Researcher: The target is a bacterial RES domain-containing protein: MMRVARIDLCVKSLEKSFAKIQPVSLDTVCYGIVSEKHDSLNSNGSLLVSGRYNNRQFLVLYFSESKEVCFAEKERKTTIKTKSIYKIAKIKAKLKKVLDLTNSDNLKKLSVKKEELISEDWSIPQHIATLAFQKGDEAILVPSATRKGNNLVIFPENYSKGSIVDKTLEETL

The starting minibinder is: MILDFIDEIIDFLEENPDDIEERFRYRDDNGILFFAINDGRFFVAYDYEDESGASEYSTKEKSIEFLKKLKELLS

Modeller: Every structure and outcome here is a computed prediction, with no binding measured.

Researcher: The binder's Arg27 hydrogen-bonds to the backbone of target Arg56 and Gln57 and rests against Gln57. Judge Arg27Met: does binding drop?

Modeller: Yes, predicted binding drops sharply, and no reliable pose emerges. Methionine's side chain cannot donate those hydrogen bonds, which may matter in this starting design.

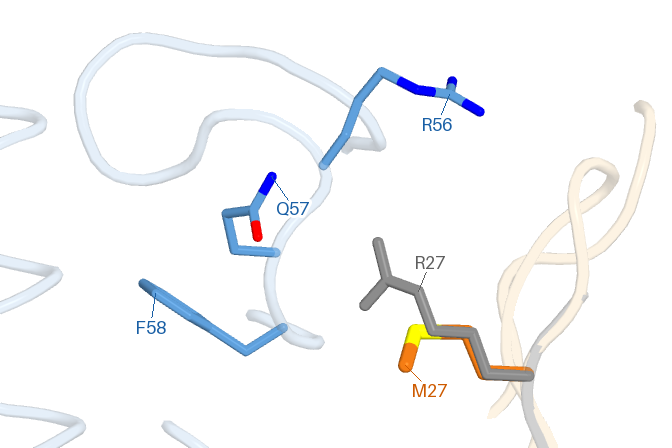
Arg27Met is overlaid on the starting pose by target Arg56, Gln57 and Phe58, with the old side chain gray, the new orange and target residues blue. The close-ups each come from a single predicted structure, whose polar contacts are dashed; the description keeps to bonds found in a majority of the models.

Researcher: The next candidate combines Arg27Met, Ile32Leu and Asn38Gln. Binder Ile32 lies against target Phe58 and Leu59, while Asn38 touches target Lys161 and hydrogen-bonds to the backbone of Ser160 and Gly162. How is binding affected?

Modeller: Very negatively, in the prediction. The binder has no dependable placement. Arg27Met is already damaging alone, so the other two substitutions cannot be judged.

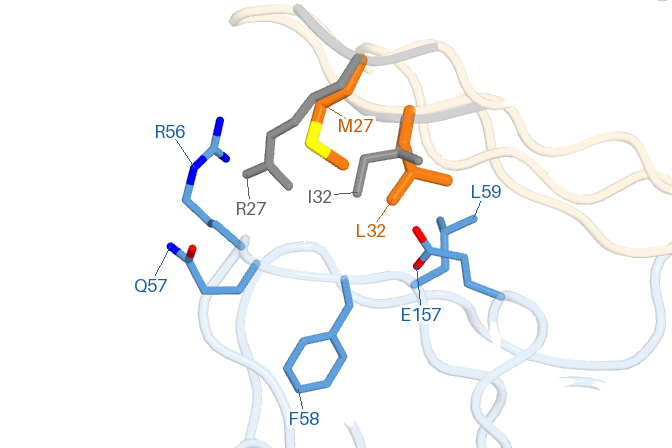
Arg27Met and Ile32Leu are overlaid on the starting pose near target Arg56, Gln57, Phe58 and Leu59.

Researcher: Asp47, on the binder's third strand, only grazes target Leu48, Val49 and Leu59. Your verdict on Asp47Ser: a help, a hindrance or neither?

Modeller: A large predicted hindrance, leaving the pose uncertain. Such faint original contacts do not explain the loss.

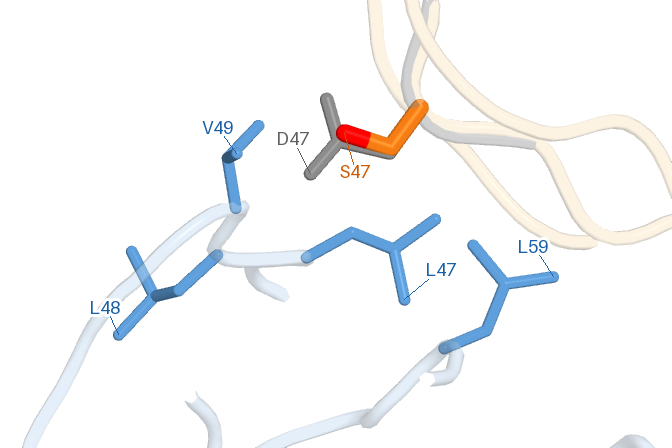
Asp47Ser is overlaid on the starting pose beside target Leu47, Leu48, Val49 and Leu59.

Researcher: Glu56, on the binder's fourth strand, hydrogen-bonds to the backbone of target Val165 and sits near Asp166, another negative charge. Does Glu56Lys help or hurt?

Modeller: It hurts modelled binding badly, and no convincing complex forms. Reversing the charge should ease repulsion, so the position's needs probably go beyond charge.

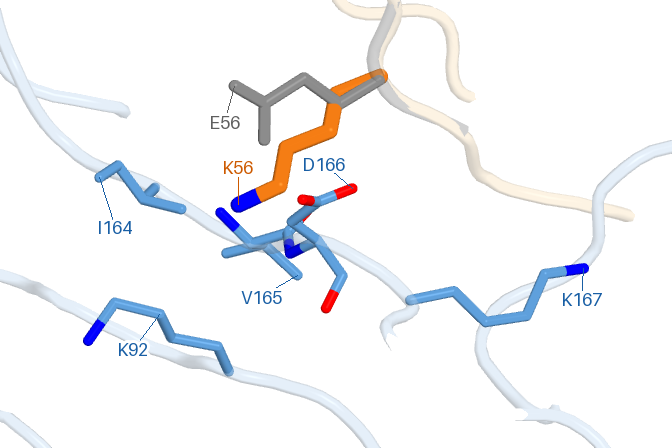
Glu56Lys is overlaid on the starting pose near target Lys92, Val165, Asp166 and Lys167.

Researcher: Phe34, on the binder's second strand, presses against target Pro156 and Glu157. True or false: Phe34Leu strengthens binding.

Modeller: False; predicted binding gets much weaker, with no trustworthy pose. Leucine is also hydrophobic, but may not replace the ring's broad, flat surface. The starting design remains the reference.

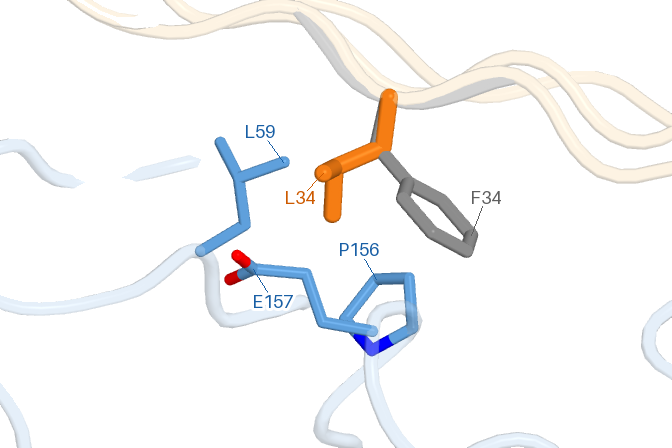
Phe34Leu is overlaid on the starting pose by target Leu59, Pro156 and Glu157.

Researcher: Now take Arg27Met, Asn38Gln and Glu56Trp together. All three original residues hydrogen-bond to the target's backbone. Does binding get worse or better?

Modeller: Better, the prediction says, and this candidate becomes the reference. Binder Trp56 leans on target Tyr159, Gln38 hydrogen-bonds to the backbone of target Tyr159 and Ser160, and Met27 only brushes target Arg56 and Gln57. Binder Glu21 gains a salt bridge to target Lys161, while binder Phe34 and Ala45 lose their packing with target Pro156, and binder Asp39 with target Gly162.

Aromatic packing, reduced repulsion and glutamine's longer reach could all contribute, but no substitution can be credited alone.

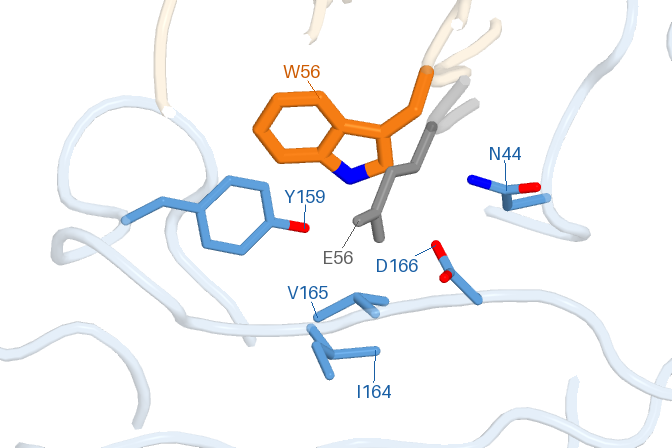
Glu56Trp appears with target Asn44, Tyr159, Ile164, Val165 and Asp166.

Researcher: On the binder's fourth strand, Ser52 makes a backbone hydrogen bond to target His38 and touches Leu48. Binder Ala54 pairs backbones with target Asn44 and touches Leu61, and binder Trp56 meets target Tyr159. Judge Ser52Asp, Ala54Phe and Trp56Tyr together: does binding drop?

Modeller: Yes, computed binding drops steeply, and the pose is unresolved. Added charge, extra bulk or the smaller ring might each disturb this strand's fit; their effects cannot be separated.

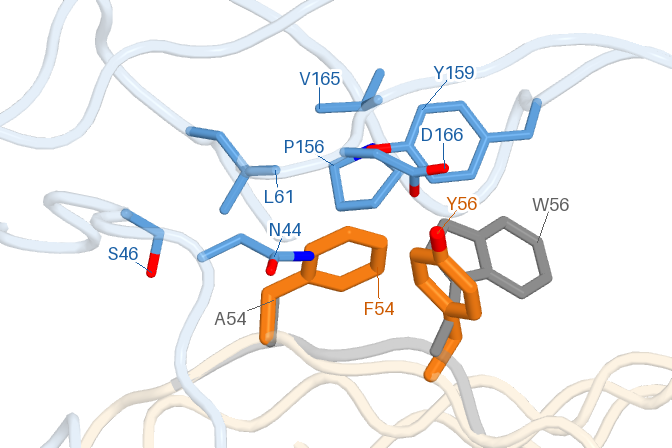
Ala54Phe and Trp56Tyr are overlaid on the reference pose near target Asn44, Leu61 and Tyr159.

Researcher: In this reference, binder Asp47 rests on target Leu48. How is binding affected by Asp47Glu?

Modeller: It isn't, really, as modelled, so the reference stays. Glu47 skims target Leu48, Ser50, Asn54, Arg56 and Leu59. The longer side chain keeps the charge and apparently finds no firm partner.

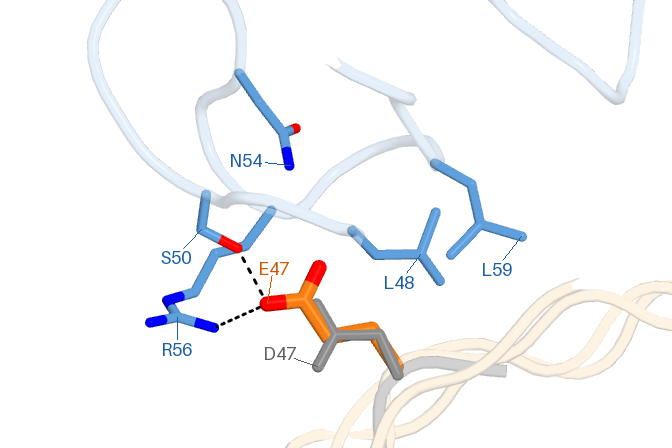
Asp47Glu appears among target Leu48, Ser50, Asn54, Arg56 and Leu59.

Researcher: Arg25, on the binder's first strand, lies against target Glu157, forms a salt bridge with it, and hydrogen-bonds to the backbone of Gln57. Is Arg25Glu a help, a hindrance or neither?

Modeller: A severe hindrance to predicted binding, with no credible placement. Glutamate probably turns the attraction to Glu157 into repulsion, and its side chain cannot donate the hydrogen bond.

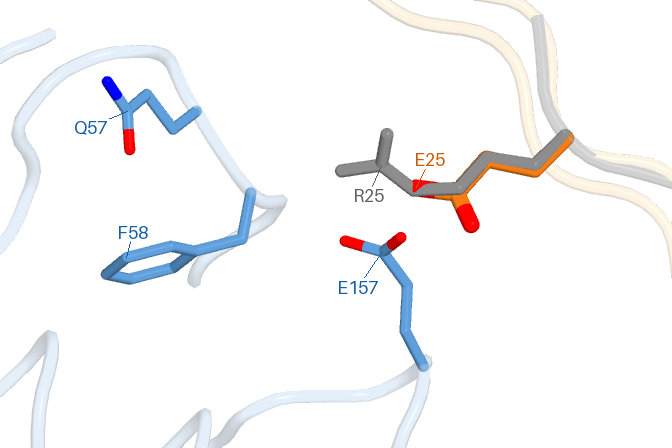
Arg25Glu is overlaid on the reference pose beside target Gln57, Phe58 and Glu157.

Researcher: Does Arg25Tyr, replacing that same link to target Gln57 and Glu157, help or hurt?

Modeller: It hurts predicted binding greatly, again without a settled pose. Tyrosine is neutral, so repulsion cannot explain both results. Losing arginine's charge and reach could.

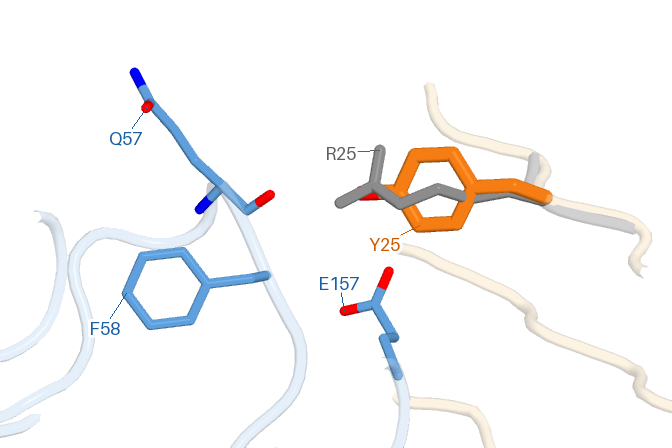
Arg25Tyr is overlaid on the reference pose beside target Gln57, Phe58 and Glu157.

Researcher: Phe43, on the binder's third strand, sits against target Pro156 and Tyr159. True or false: Phe43Lys strengthens binding.

Modeller: False; expected binding is far weaker, and the binder cannot be placed reliably. Those two target rings probably suit an aromatic partner better than a flexible, charged one.

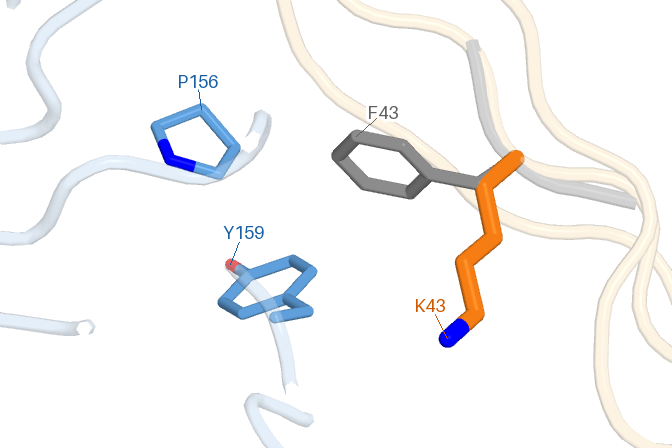
Phe43Lys is overlaid on the reference pose by target Pro156 and Tyr159.

Researcher: Binder Asp47 still touches target Leu48. Does binding get worse or better with Asp47Ser in the current reference?

Modeller: Better, by the prediction, making this the new reference. Ser47 hydrogen-bonds to target Ser46 and nestles against Leu47 and Leu48, though binder Ala54 loses its packing with target Leu61. A small, uncharged residue may suit those leucines in this arrangement. The same substitution badly harms the starting design, so its benefit appears to depend on the changes made since.

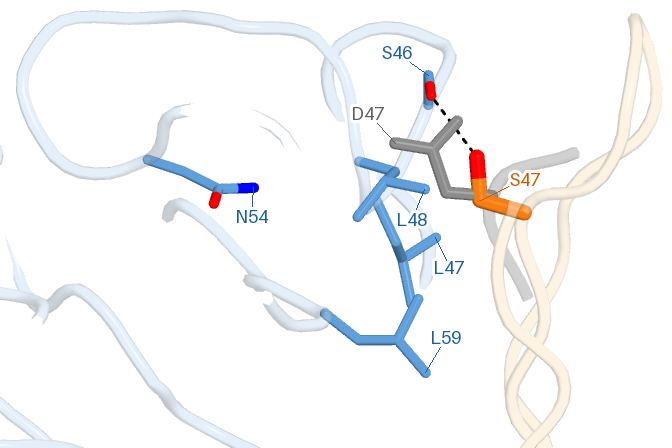
Asp47Ser appears with target Ser46, Leu47, Leu48, Asn54 and Leu59.

Researcher: Arg23, on the binder's first strand, hydrogen-bonds to the backbone of target Glu157. Judge Arg23Ala: does binding drop?

Modeller: Yes, modelled binding drops heavily, leaving no clear pose. Alanine's methyl group cannot make that bond, which likely helps anchor the strand.

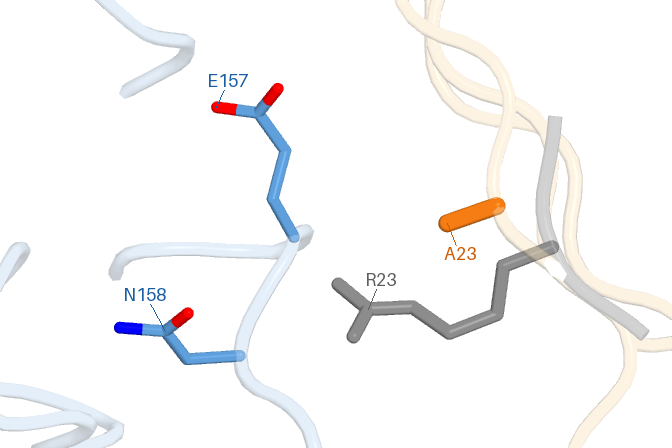
Arg23Ala appears near target Glu157 and Asn158.

Researcher: With Ser47 in place, binder Arg25 retains its salt bridge to target Glu157 and its bond to the Gln57 backbone. How does Arg25Tyr affect binding now?

Modeller: Very negatively again, as predicted, and the placement is doubtful. The serine does not seem to compensate for losing arginine's interactions.

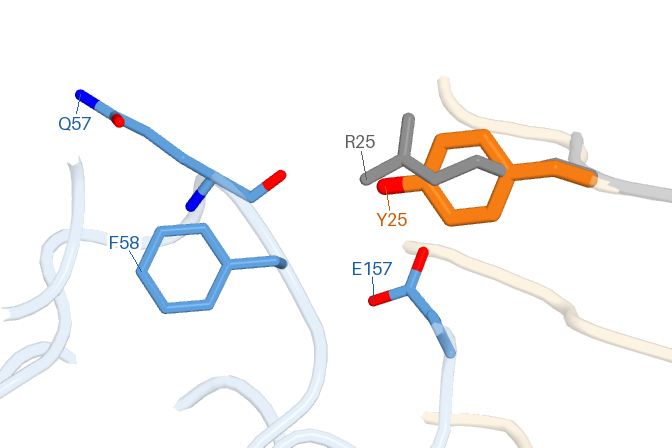
Arg25Tyr is overlaid on the reference pose near target Gln57, Phe58 and Glu157.

Researcher: Ala36, on the binder's second strand, has no consistent contact with the target. Your verdict on Ala36Met: a help, a hindrance or neither?

Modeller: A predicted help, and it is carried forward. Met36 reaches target Tyr159, where its longer, flexible, nonpolar side chain probably covers surface that alanine cannot.

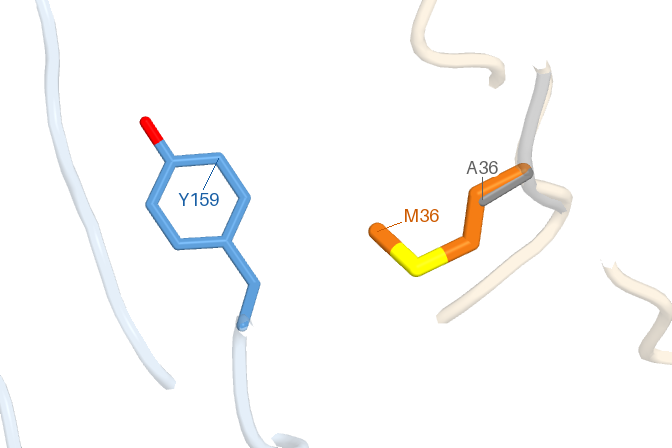
Ala36Met appears beside target Tyr159.

Researcher: Which candidate is best overall?

Modeller: The one carrying Arg27Met, Ala36Met, Asn38Gln, Asp47Ser and Glu56Trp. It is predicted to bind far better than the start, with a confidently modelled interface: MILDFIDEIIDFLEENPDDIEERFRYMDDNGILFFMIQDGRFFVAYSYEDESGASWYSTKEKSIEFLKKLKELLS

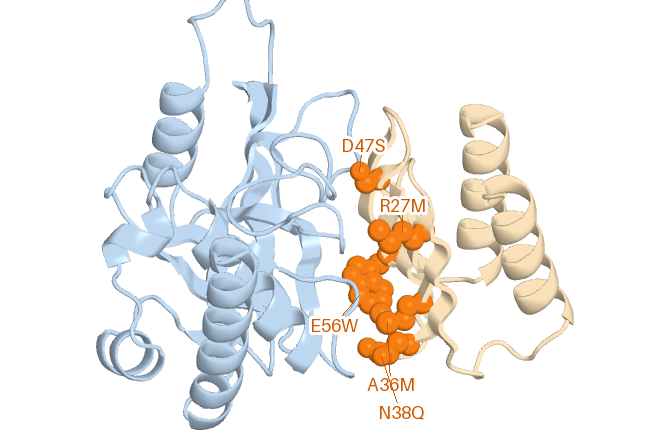
The final complex shows the target in pale blue and the binder in pale orange, with side chains that differ from the start as orange spheres.

Researcher: What does this target want from a binder?

Modeller: The predictions favor aromatic or sizeable nonpolar side chains around target Tyr159, supplied by binder Met36, Phe43 and Trp56. Binder Phe34 adds packing against target Glu157, and binder Ile32 against target Leu48, Phe58 and Leu59.

They also favor arginines at binder positions 23 and 25, both bonding to the target's backbone, with Arg25 pairing with target Glu157. Binder Gln38 adds hydrogen bonds, and binder Glu21 and Arg41 form salt bridges with target Lys161 and Asp166, though none of these three is tested alone. Serine is favored at binder position 47 beside the target's leucines, but only in the candidates that also carry Met27, Gln38 and Trp56.

The predictions argue against removing Arg23 or Arg25, giving up the ring at binder position 34 or 43, putting lysine at 56, or making Arg27Met on its own.